Mutations in a minibinder against ribonuclease VapC

The target is ribonuclease VapC from Rhodobacterales.

Target sequence: MTAGESFVVDTSVAIKWIIDEEGSDKAELLQGADMVTPALFRIEAGNVLRTLAAKQILANDRAIDLFLFLQTAPVTIIDADEILERRALDLALALEHPIYDCVYLALAERIDRRLITADRRFIKTLSGTEHAARVLALESLGSATPGEARL

Starting binder sequence: MTKEEYIIRILDKIEELVLEDPEKAVEEAYSIPGDEKDKNFTEFWFTLIRLVRAFGKMFKANPENPKKYLEENPEEYKKMLELIKELKEILKQ

Backbone model:
């Protein structure tokens, strides 16, 4: 059990808590961990829910209900500041990757913790860089692989 | 009545409605207050969202007749009843 170990989580993980999809079982393994995320997290989740409603996968009322549930999730919201935002831009330019994902990486770097994500594209972008050790794929949780948390 | 007693009455109502009127049952689930800061909050939140996801799965599988989904999948119905029982037990700790 990883109770007391702190991780940064992103929206790709949180969606698996509230929508039944591949990886939801893995996302639940985080229940015993301390989880932090930047404030951007809530707005990104809202945009994912809006997209699902636009595709008629969710009713509008259900998207609102899920958004409100997520706002009560047991995660600590960390407000961004100019230093974090500047670091996120530096990472985005160096990685040639959208800044939104890099905010999560910048926070994980600042607090010297790992980022757990289900975003395979971002994981691939980070592989082979100095950031690879800071990222943990959600799908790998429960693995005995060295460097991965057992939950 | 206490907040815990109030929530338990909602859970009893959900239990009665899951099979017969699942749309009303999920509305009751969404009415449960979301932010009581007690020692079992994390366990309650994750257990409640599991129940909410089970409703979502059911409505996705058969949006026109979710009751039929539960009739055809009795283990899913049993899991939902077990989650409701678990939620009540968490509130009584």
């Amino acid at each position: 059990m990883t109770a007391g170990e702190s991780f940064v989580v992103d929206t790709s993980v949180a969606i698996k808590w509230i929508i039944d999809e591949e990886g939801s079982d893995k996302a639940e393994l985080l229940q015993g961990a301390d989880m932090v995320t930047p404030a951007l997290f809530r707005i990104e989740a809202g945009n994912v829910l809006r997209t699902l409603a636009a595709k008629q996968i969710l009713a509008n009322d259900r998207a609102i209900d899920l958004f409100l549930f997520l706002q009560t999730a047991p995660v600590t919201i960390i407000d961004a500041d100019e230093i974090l935002e500047r670091r996120a831009l530096d990472l985005a330019l160096a990685l040639e990757h959208p800044i939104y994902d890099c905010v999560y990486l910048a926070l994980a770097e600042r607090i010297d913790r790992r980022l757990i994500t289900a975003d395979r594209r971002f994981i691939k972008t980070l592989s082979g860089t100095e950031h690879a050790a800071r990222v943990l794929a959600l799908e790998s949780l429960g693995s005995a692989t060295p460097g991965e948390a057992r939950l | 009545m206490t907040k815990e007693e109030y929530i338990i009455r909602i859970l009893d109502k959900i239990e009665e409605l899951v099979l017969e009127d699942p749309e009303k049952a999920v509305e009751e689930a969404y009415s449960i207050p979301g932010d009581e800061k007690d020692k079992n909050f994390t366990e309650f939140w994750f257990t409640l969202i599991r129940l909410v996801r089970a409703f979502g799965k059911m409505f996705k599988a058969n949006p026109e007749n979710p009751k039929k989904y539960l009739e055809e999948n009795p283990e899913e119905y049993k899991k939902m009843l077990e989650l409701i029982k678990e939620l009540k037990e968490i509130l009584k700790q």

Every structure and outcome described here is a computed prediction, plausible but not checked by experiment.

1. If we introduce R50D in the binder's third helix, should we expect an improvement? No, expect a decline. R50 lies against the target's E28, forms a salt bridge with it and hydrogen-bonds to target Q31. Aspartate gives up these contacts and puts a negative charge near E28, probably turning attraction into repulsion. The starting design remains the running best.

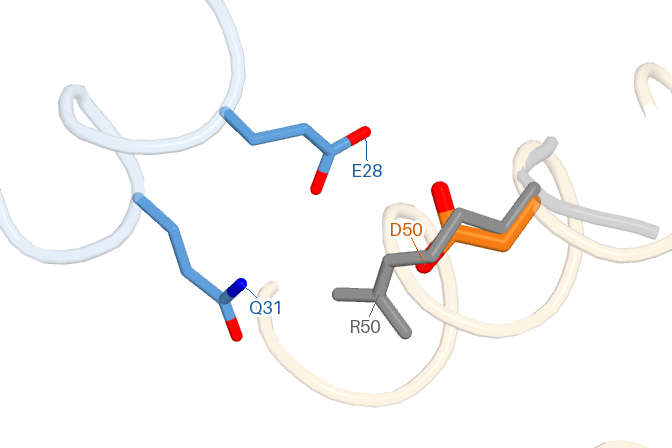
R50D beside target E28 and Q31, with the old side chain in gray, the new one in orange and the target's residues in blue. Only one of the repeated predictions is pictured each time, with dashes for its possible hydrogen bonds; the text goes by what most predictions agree on, which may be fewer bonds.

2. Is F46K, in the same helix, likely to strengthen binding? No, it probably weakens it. The phenylalanine ring rests against target W17, Q31, M35 and P74, while lysine keeps only Q31. A flexible, charged side chain seems a poor match for this largely nonpolar patch, and the candidate is set aside.

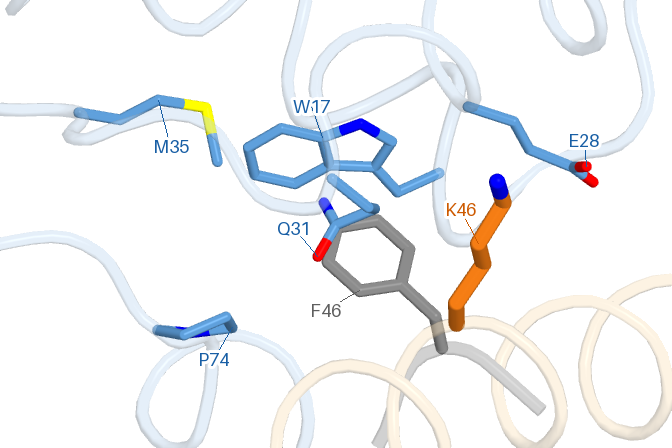
F46K with target W17, E28, Q31, M35 and P74.

3. After Y30F in the second helix, is the binder predicted to attach better than before? Yes, it is expected to attach better. Tyrosine touches target R62, D65 and L66, and phenylalanine keeps all three and adds F69. Removing the hydroxyl may let the ring settle more comfortably against that nonpolar neighbor. This candidate becomes the running best.

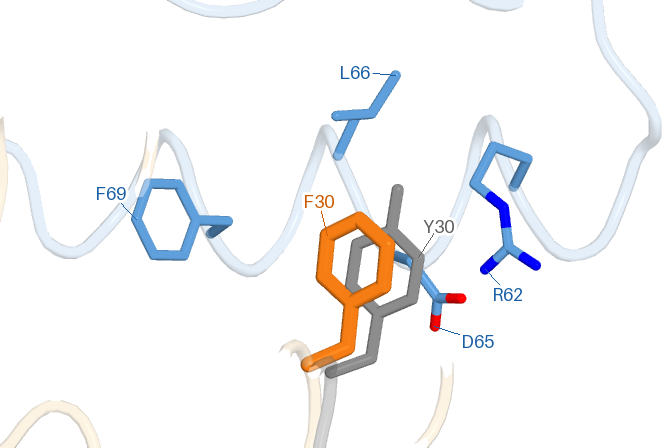
Y30F with target R62, D65, L66 and F69.

4. If we add G34L, in the loop after the second helix, should we expect the binder to improve? Yes, an improvement is expected. Glycine only grazes target T72, whereas leucine packs against both T72 and F69. The binder's F41 also gains contact with T72. The new side chain plausibly covers surface that glycine leaves open, and G34L joins Y30F in the running best.

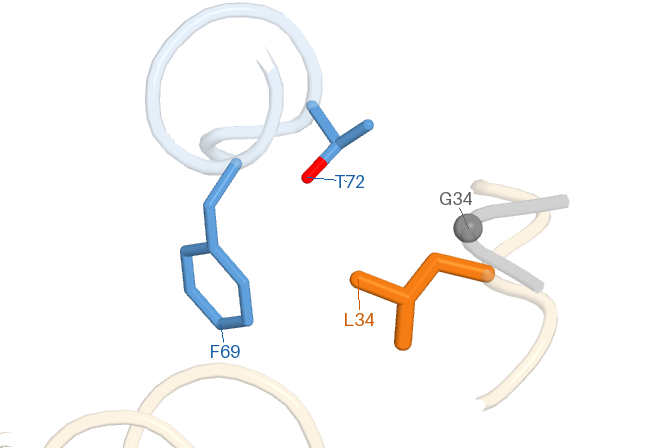
G34L with target F69 and T72.

5. Is E27D, in the second helix, likely to strengthen binding? No, it is probably neutral. Glutamate hardly meets target R62. The shorter aspartate forms a salt bridge with it, but also sits near the negative charge of target D65. Attraction and repulsion may cancel, and the running best keeps E27.

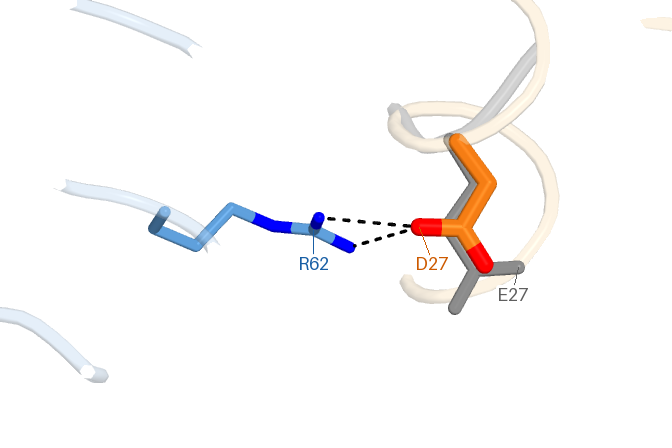
E27D with target R62.

6. With W45F in the third helix, is the binder predicted to hold the target more tightly? No, its modelled hold is weaker. Tryptophan spans target W17, F69, L70, T72, A73 and P74, and hydrogen-bonds to T72 and the backbone of F69. Phenylalanine loses both bonds and no longer reaches W17 or L70. An aromatic ring alone appears insufficient, so W45 stays.

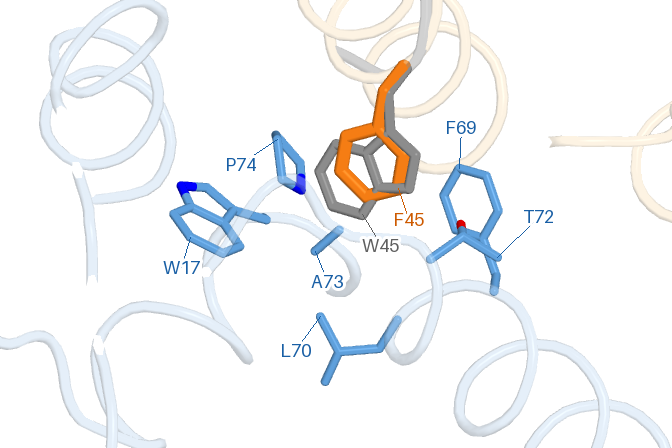
W45F with target W17, F69, L70, T72, A73 and P74.

7. If we introduce E43D in the third helix, should we expect a better binder? No, expect no meaningful change. Glutamate just brushes target Q31, and aspartate makes a hydrogen bond to it. Such a bond may add little when both partners could bond to water instead. The mutation is not carried forward.

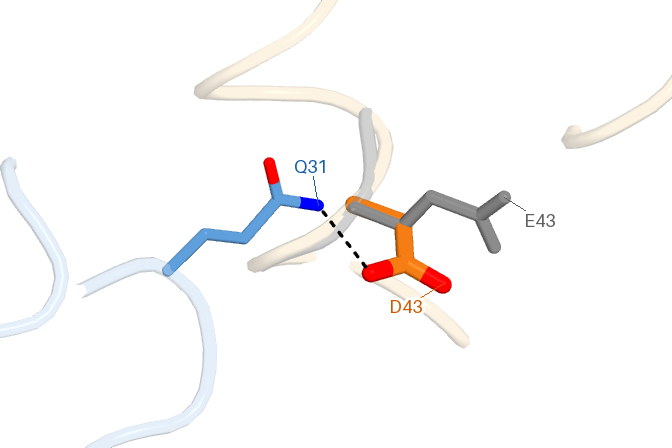
E43D with target Q31.

8. Is W45Q likely to strengthen binding? No, it probably weakens it greatly. Glutamine hydrogen-bonds to the side chain and backbone of target T72 and still touches A73 and P74, but it loses the target's W17, F69 and L70. With phenylalanine also falling short, though by less, the inference is that this position needs a broad nonpolar face that hydrogen bonds cannot replace. The running best is unchanged.

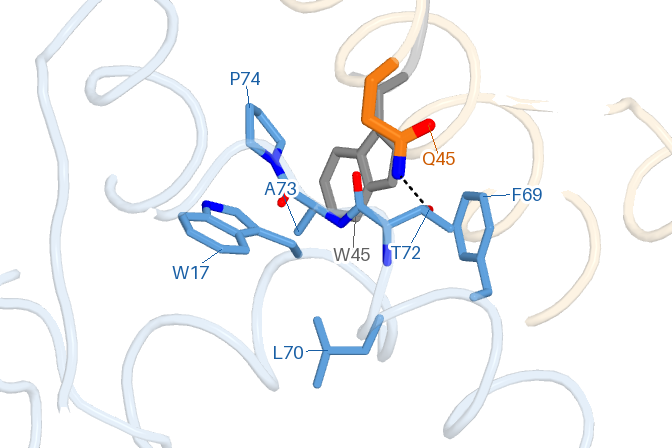
W45Q with target W17, F69, L70, T72, A73 and P74.

9. After F46L, is the binder expected to attach better? No, it is predicted to attach far less well. In the running best, F46 meets target W17, Q31 and P74, and leucine retains only Q31. Because leucine is also hydrophobic, the loss suggests that the ring's reach and flat shape matter. F46 is kept.

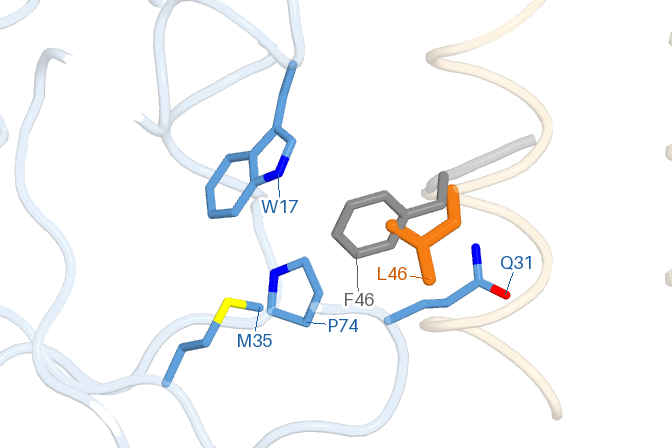
F46L with target W17, Q31, M35 and P74.

10. If we introduce F46V, should we expect the binder to improve? No, expect it to get worse. Valine touches target Q31 but seems too short to reach W17 and P74. The binder's I49 picks up a contact with W17, evidently without making up the loss, and the candidate is dropped. The contacts do not explain why valine costs less than leucine.

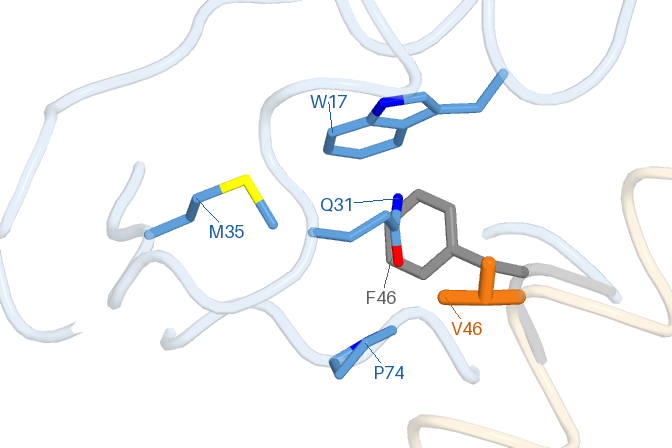
F46V with target W17, Q31, M35 and P74.

11. Is R50S likely to make binding stronger? No, it probably makes little difference. Serine trades arginine's packing and salt bridge with target E28 for a hydrogen bond to the same residue. This suggests that the salt bridge is dispensable and that R50D suffers mainly from its negative charge, although that mutation is made on an earlier design. The running best keeps R50.

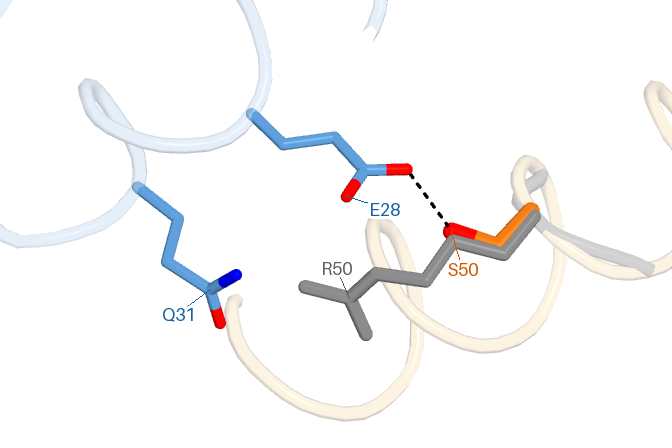
R50S with target E28 and Q31.

12. With F46Q, is the binder predicted to grip the target better? No, a weaker grip is expected. Glutamine keeps target Q31 and loses W17 and P74, and the binder's W45 also parts from W17. Charged, aliphatic and polar replacements all lose the same two contacts, which points to a need for the aromatic ring. F46 stays.

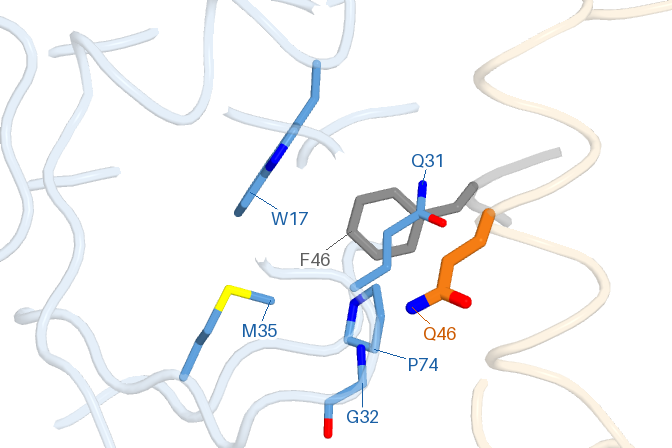
F46Q with target W17, Q31, G32, M35 and P74.

13. If we introduce F41Y in the third helix, should we expect an improvement? No, expect much the same result. Phenylalanine leans on target T72, while tyrosine hydrogen-bonds to its backbone. The binder's W45 also gains a bond to that backbone, and its E23 forms a salt bridge with target R62. The contacts leave it unclear why these additions bring no benefit, and the mutation is not kept.

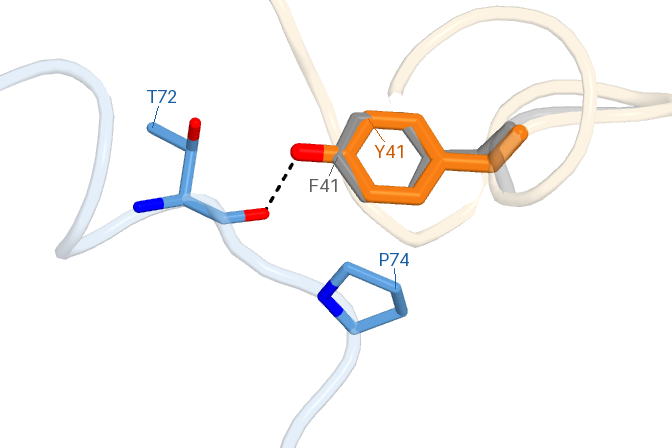
F41Y with target T72 and P74.

14. Is L48E, also in the third helix, likely to strengthen binding? No, the effect is probably neutral. Leucine and glutamate both lie against target F69. Glutamate's carbon stem may preserve that contact while its charge points toward water. The running best retains L48.

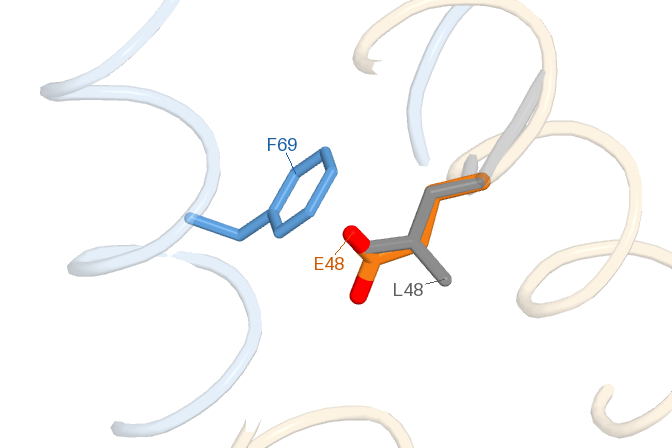
L48E with target F69.

15. After I49A in the third helix, is the binder predicted to attach better than before? Yes, tighter attachment is expected. Isoleucine touches target I18 and F69, and alanine keeps only F69. However, the binder's W45 now reaches I18, its V52 meets F69 and its E23 forms a salt bridge with target R62, while its F41 leaves target T72. The smaller side chain may let its neighbors sit closer to the target. This candidate becomes the running best.

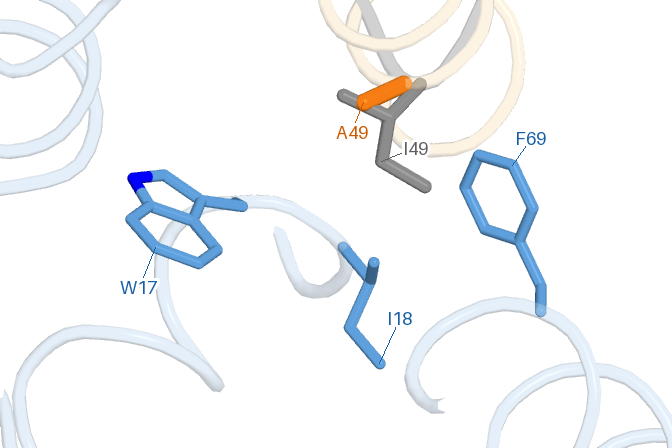
I49A with target W17, I18 and F69.

The best design overall carries Y30F, G34L and I49A, and is predicted to be far better than the starting binder.

Its sequence: MTKEEYIIRILDKIEELVLEDPEKAVEEAFSIPLDEKDKNFTEFWFTLARLVRAFGKMFKANPENPKKYLEENPEEYKKMLELIKELKEILKQ

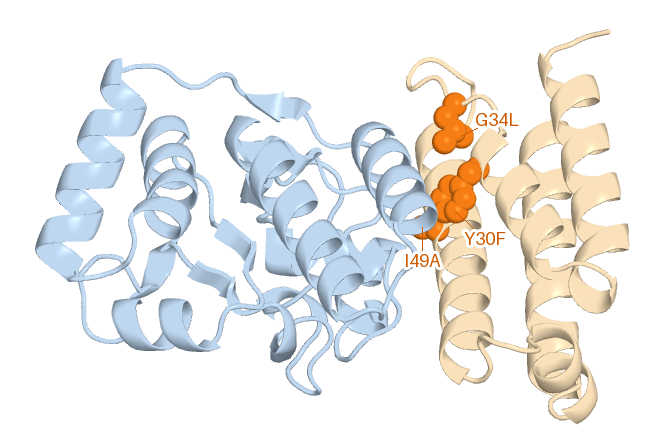
The whole final complex, with the target in pale blue, the binder in pale orange and the side chains that differ from the start as orange spheres.

What does this target want from a binder? The predictions favor large aromatic side chains at the heart of the interface. Tryptophan at binder position 45 stretches from target W17 and I18 to F69 and P74 and hydrogen-bonds to T72, while phenylalanine at 46 covers target W17, Q31 and P74. Around target F69, they favor nonpolar residues of suitable size: phenylalanine at binder position 30, leucine at 34 and a small alanine at 49.

In the modelled complex, the binder's R50 and R53 pair with target E28. Serine serves about as well at 50, and R53, which also bonds to the backbone of target W17, is untested. Binder positions 27, 41, 43 and 48 tolerate the mutations tried without gaining from them. The predictions argue against a negative charge at 50, and against replacing the rings at 45 and 46 with smaller, aliphatic or polar side chains.